# Editing a nanobody against an ArnR1-like winged helix domain

The target is an ArnR1-like winged helix-turn-helix domain-containing protein from a Candidatus Bathyarchaeota archaeon.

Target sequence: MRCFEENAGRVKTLRKHKRCCLKIMADILSVLTTRKNVRKTHIMYGANLSYTLLNRYLDEALNANLIRQNHDGYYKITSKGISFLNTYDSYIKKKEQVKEKIMEMNNKKSELQHLLSPQDI

Starting nanobody, numbered sequentially: EVQLQASGGGLVQAGGSLRLSCAASRSLSDFIGMGWYRQAPGKQRELVASITISGRTRYPDSVKGRFAISRDNAENTVYLQMNSLKPEDTAVYYCNTLDYGFEEFWGQGTQVTVSS

Here is the predicted structure of the unmutated complex.
Amino acid sequence: MRCFEENAGRVKTLRKHKRCCLKIMADILSVLTTRKNVRKTHIMYGANLSYTLLNRYLDEALNANLIRQNHDGYYKITSKGISFLNTYDSYIKKKEQVKEKIMEMNNKKSELQHLLSPQDI
Amino acid sequence: EVQLQASGGGLVQAGGSLRLSCAASRSLSDFIGMGWYRQAPGKQRELVASITISGRTRYPDSVKGRFAISRDNAENTVYLQMNSLKPEDTAVYYCNTLDYGFEEFWGQGTQVTVSS
């Protein structure tokens, strides 16, 4: 899956909020679980996307068969799309668990460094 | 067939809190999504909270940080905790579910009135 960034190329001197492309896809798919008849504008507002970014992510979702579009123009999530959404939520839970373990490890490393350094008194 | 019973509405002063409940007649695992909508007089019905079977929640900016959706799978009940209520939150609130066949099921409305 290709990630599309509106603000690519900005230097890190300014704080910027970027959503991971997996998160953006999950946001889109979440909108499709909320109601029966979903149009592009509903997804745009529900996933907080610009029209240009929305179109690029919808194309990727269609090509990957995460969504389909009926002849009446409504978007539907597929069974593969539901699997993607559920797998993303599992991935986020695992990622947060790993972050907690890394934090624990770093705290122990800092304690060891403090115990070795007589100058930190 | 699915029946949804919404309750917990009422009159509350601005800054107050209410908790809405929506009891489903079937297991919540039968649905790909569950949510709360509201409709003020003369306005379109709008989503205020949704939750997926995996527990992923979503909120529009107008209520984010003030409203929280949750569920109790053992009681087949979906909740909406509404904090820091504003007069603009005055509406009829509806719960809904969407099943794997894309059938929508809607609860009866419950009136929420926020006075200043």

Every structure and outcome here is computed, and none rests on binding measurements.

## The CDRs around target T33 and K36

The first mutant is I32F+L98I+E104Q. In CDR1, I32 rests on target T33. In CDR3, L98 lies against target T33, R35 and K36, while E104 touches K36 and hydrogen-bonds to its backbone. This mutant is a much poorer predicted binder than the start, which remains the current lead. It has no reliable pose, and no single edit can be blamed.

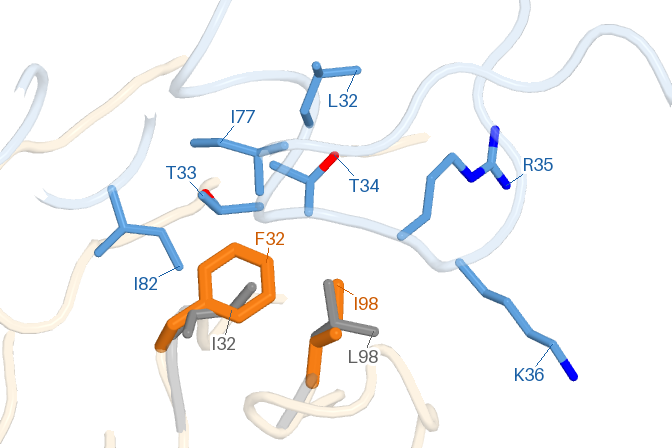
I32F and L98I overlaid on the earlier pose near target T33, R35 and K36, with old side chains gray, new ones orange and target residues blue. In every panel, a dashed line is a polar contact in that particular model; some don't hold up in repeat predictions, and the text doesn't count them.

G33K+I53H changes a CDR1 glycine that grazes target T33 and a CDR2 isoleucine that grazes target N86. The result is a far poorer predicted binder, with no dependable placement. A lysine may not fit where glycine sat, though H53 could also be responsible.

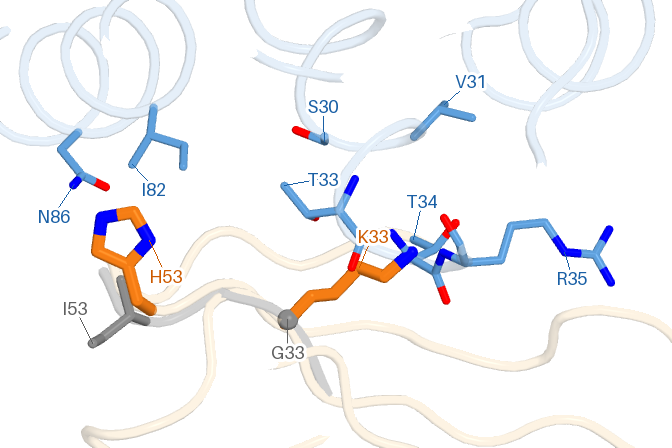
G33K and I53H overlaid on the earlier pose, near target T33 and N86.

I53S+R58I stays within CDR2. Besides I53, it replaces R58, which leans on target S30 and hydrogen-bonds to the backbone of target G46. It too is a much poorer predicted binder. With no trustworthy pose, the contacts cannot say why.

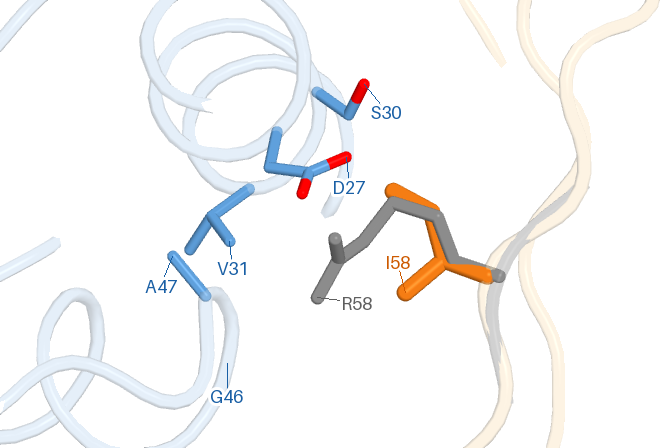
R58I overlaid on the earlier pose, near target S30, V31 and G46.

## CDR3 along the target's R35–K36 loop

L98Y+E104Y puts aromatic rings at two positions that touch target K36. This makes a far poorer predicted binder that finds no convincing pose. Extra bulk beside the loop and the loss of an acid are both plausible causes.

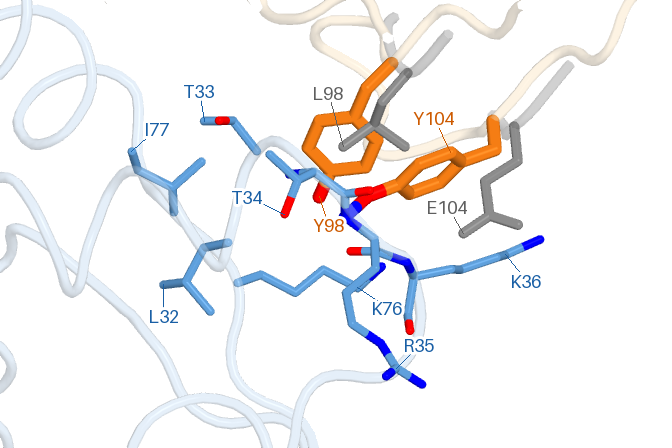
L98Y and E104Y with target T33, R35 and K36.

E104R alone reverses the charge of the residue bonded to the target's K36 backbone. That is enough to give a much poorer predicted binder, again without a clear pose. The likely reason is that arginine cannot accept a backbone hydrogen bond and is repelled by target R35 and K36.

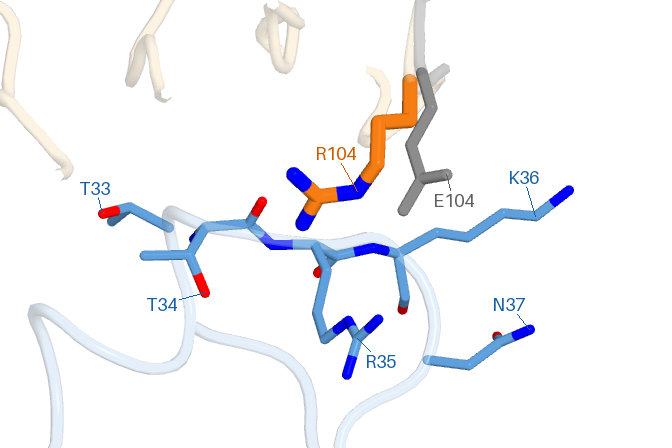
E104R overlaid on the earlier pose, near target R35 and K36.

L98F+F102M enlarges the leucine beside the loop and replaces the ring lying on target strand residues K76 and I77. The mutant is a far poorer predicted binder and cannot be placed with confidence. F98 may be too bulky, but its effect is not separated from that of M102.

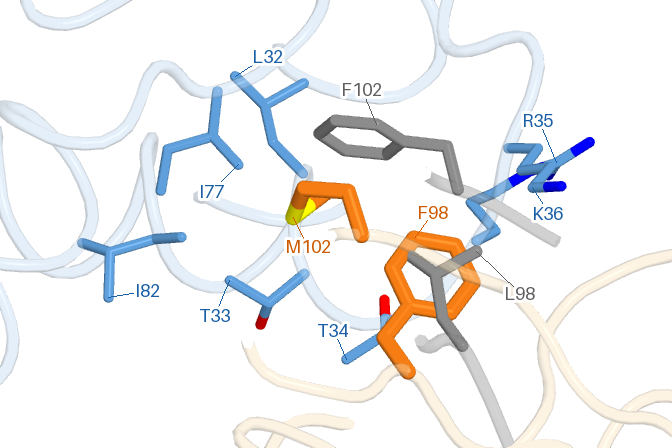
L98F and F102M with target T33, R35, K36 and I77.

R58K+L98M+Y100H makes milder swaps at R58 (on target S30 and G46), L98 (by the loop) and Y100 (on target I82). It is a poorer predicted binder, though the drop is smaller. Its pose is uncertain, so the cause stays open.

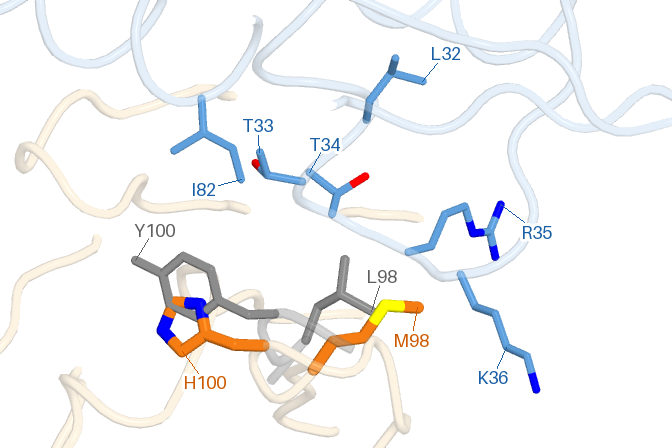
L98M and Y100H overlaid on the earlier pose, near target T33, R35 and I82.

L98D+Y100L puts an acid against target T33, R35 and K36, and removes the ring from target I82. Out comes a much poorer predicted binder with no settled pose. An acid looks attractive beside a basic loop, but position 98 may need nonpolar packing more than charge.

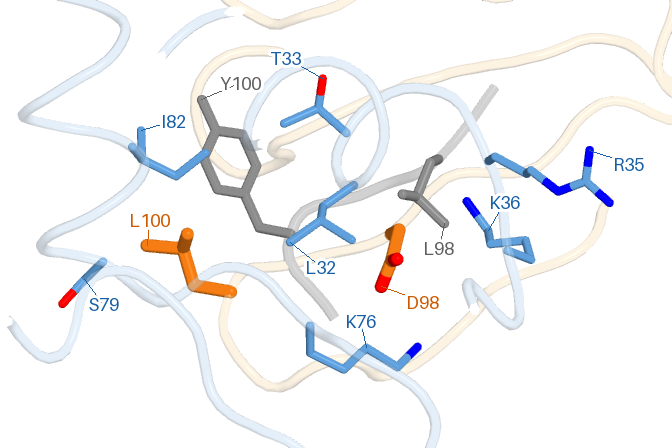
L98D and Y100L with target R35, K36 and I82.

## CDR2 and CDR1 on the target's helices

R58N+L98I shortens the side chain at target S30 and G46 and reshapes the one at T33, R35 and K36. As a predicted binder it is about level with the start, which stays the lead. N58 keeps both the S30 contact and the G46 backbone bond, so arginine's charge seems dispensable. I98 still touches target T33 and R35, trading K36 for T34. L98I is therefore tolerable here, which casts suspicion on its companions in the first mutant.

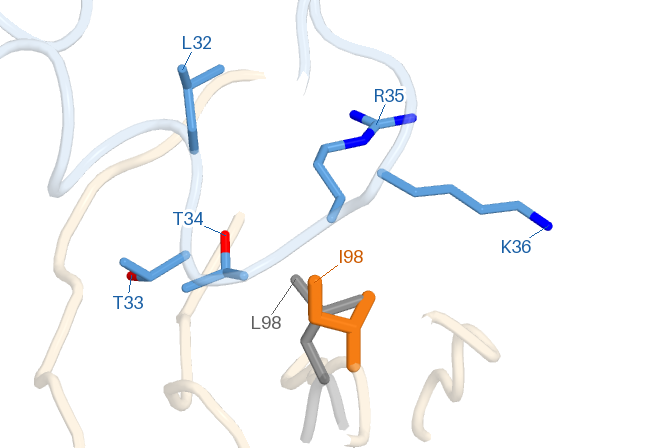
L98I with target T33, T34, R35 and K36.

S54G+R58I+F102E removes a serine hydrogen-bonded to target D89, the arginine at target S30 and G46, and the ring on target K76 and I77. This is a better predicted binder, and it becomes the current lead. G54 only brushes D89, while I58 lies on target S30 and V31. E102 touches target K76 and forms a salt bridge with target R68. Elsewhere, binder S50 meets target T34, and E104 pairs with target R35.

Nonpolar packing on the helix and an acid among basic residues both make sense, although neither is isolated. R58I also appeared with I53S, so that earlier loss probably came from S53 or from the combination.

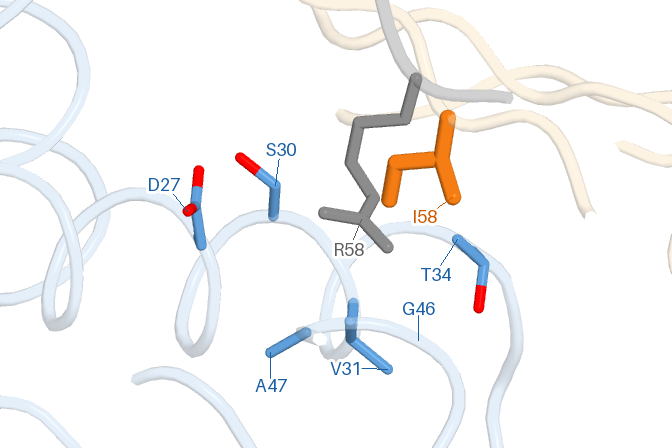
R58I with target D27, S30 and V31.

R56G+N96Y+L98I comes next. In the lead, R56 forms salt bridges with target D27 and D89, hydrogen-bonds to S30 and touches A26. N96 in CDR3 bonds to the target's T34 backbone, and L98 sits by the loop. The mutant is a poorer predicted binder and is dropped.

G56 offers only a backbone bond to target D89, Y96 touches T34 without the hydrogen bond, and I98 misses T33. Binder G54 gains a backbone bond to target N86, but the S50–T34, E102–R68 and E104–R35 contacts (binder residue first) are lost. Stripping the side chain from position 56 and losing the bond at 96 may both contribute.

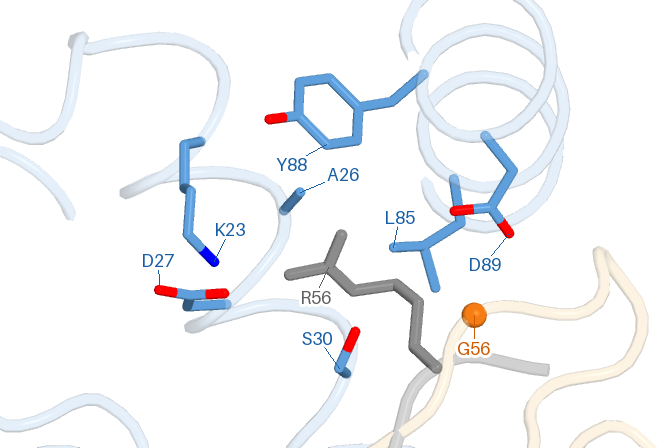
R56G with target A26, D27, S30 and D89.

I32Y+S50G enlarges the CDR1 residue now touching target T33 and I82, and trims the CDR2 serine against target T34. The pair gives a better predicted binder and takes over as lead. Y32 keeps the same partners, while G50 hardly reaches T34. Framework Y37 shifts its hydrogen bond from the T34 backbone to the side chain, and the backbones of binder Y59 and D61 bond to target N48. Y100 loses target I82. Perhaps glycine makes room for the nanobody to settle differently, but the edits are not tested apart here.

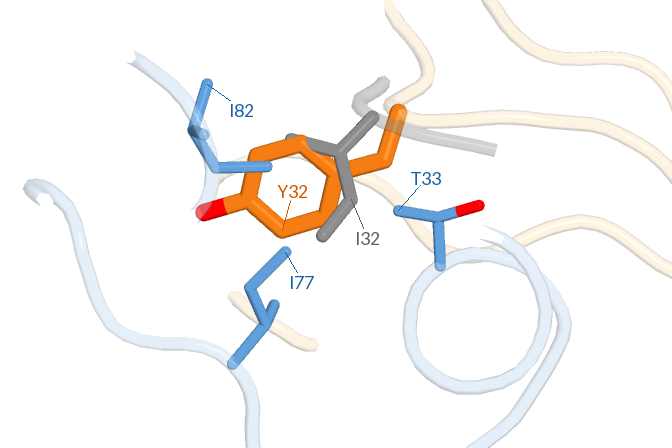
I32Y with target T33, I77 and I82.

## Contacts along the target's D27–K36 stretch

L98N alone replaces the leucine on target T33, R35 and K36 with a polar residue of similar size. It is a far poorer predicted binder than the current lead, and no reliable pose remains. This suggests that the site needs a nonpolar side chain, presumably to cover T33 and the carbon stems of the basic residues.

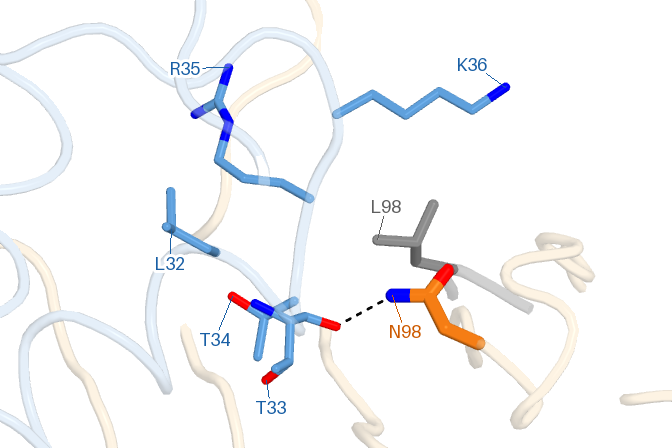
L98N with target T33, R35 and K36.

I58K puts a positive charge where isoleucine covers target S30 and V31. A much poorer predicted binder results, with no credible pose. Lysine probably gives up the compact packing without recovering the G46 bond that arginine and asparagine made.

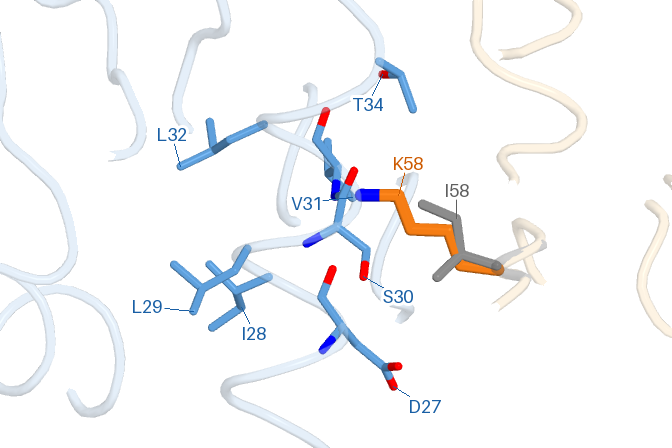
I58K overlaid on the earlier pose, near target D27, S30 and V31.

I53N+R56L changes two CDR2 residues. I53 has no consistent target contact. R56 now touches target A26 and Y88, pairs with D27 and bonds to S30, but also sits near the like charge of K23. The mutant is a better predicted binder and becomes the lead.

L56 lies on target Y88 and D89, N53 makes no lasting contact, and binder E104 loses its salt bridge to target R35. Leucine may keep packing that glycine could not supply while easing repulsion from K23. An indirect contribution from N53 cannot be excluded.

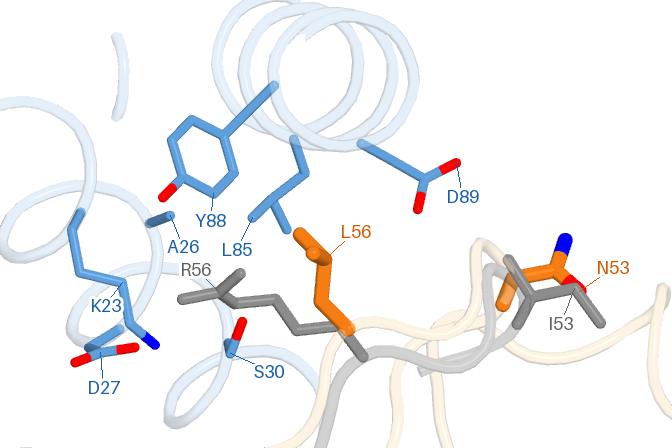
I53N and R56L with target K23, D27, Y88 and D89.

N96S+L98F shortens the residue bonded to the target's T34 backbone and puts a ring against T33, R35 and K36. This one is a far poorer predicted binder, with no dependable pose. Serine may fall short of the backbone, and the result fits the earlier losses with rings at 98.

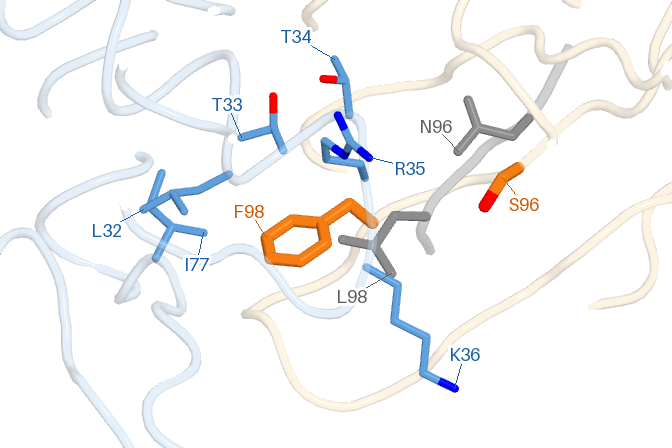
N96S and L98F with target T33, T34, R35 and K36.

Y32I returns the CDR1 residue on target T33 and I82 to its original identity. The reversion is a better predicted binder and is kept. I32 touches only T33, binder Y100 regains target I82, and framework L47 meets target T34. Tyrosine may have been crowding Y100, which hints that the gain from I32Y+S50G owed more to the glycine.

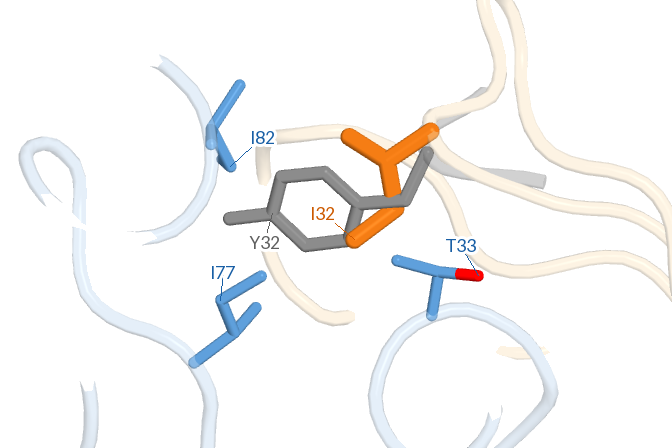
Y32I with target T33, I77 and I82.

## The whole interface

The best design is this last mutant, S50G+I53N+S54G+R56L+R58I+F102E relative to the start. It is a far better predicted binder than the starting nanobody, with a confidently modelled interface.

Final sequence: EVQLQASGGGLVQAGGSLRLSCAASRSLSDFIGMGWYRQAPGKQRELVAGITNGGLTIYPDSVKGRFAISRDNAENTVYLQMNSLKPEDTAVYYCNTLDYGEEEFWGQGTQVTVSS

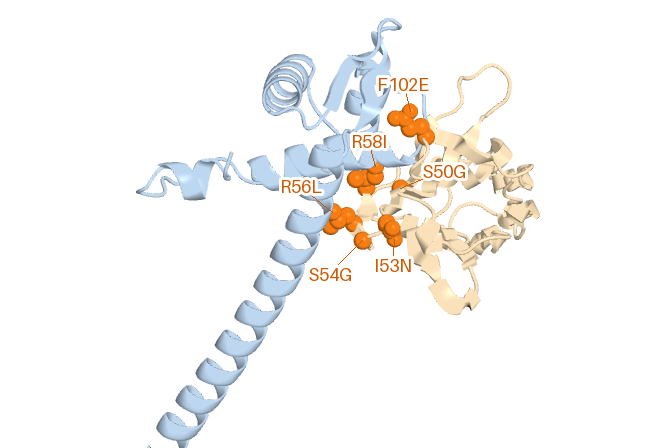
The final complex, with the target pale blue, the binder pale orange and side chains that differ from the start as orange spheres.

The predictions favor medium-sized aliphatic side chains on this target: binder I32 on T33, L98 on T33 and R35, I58 on D27, S30 and V31, and L56 on Y88 and D89. Binder Y100 covers target I82. They also favor acids facing the basic patches, with binder E102 paired to target K76 and E104 at the K36 backbone.

Binder Y37 and N96 hold target T34 through hydrogen bonds, and E46 and residues 59–62 engage target Y45 and N48. Glycines at 50 and 54 and asparagine at 53 belong to improved mutants, though none is tested alone.

The clearest things to avoid, each shown by a single edit, are arginine at 104, lysine at 58, asparagine at 98 and, less severely, tyrosine at 32. Rings at 98, replacements for N96 and glycine at 56 also look unfavorable, but that evidence comes only from combined edits.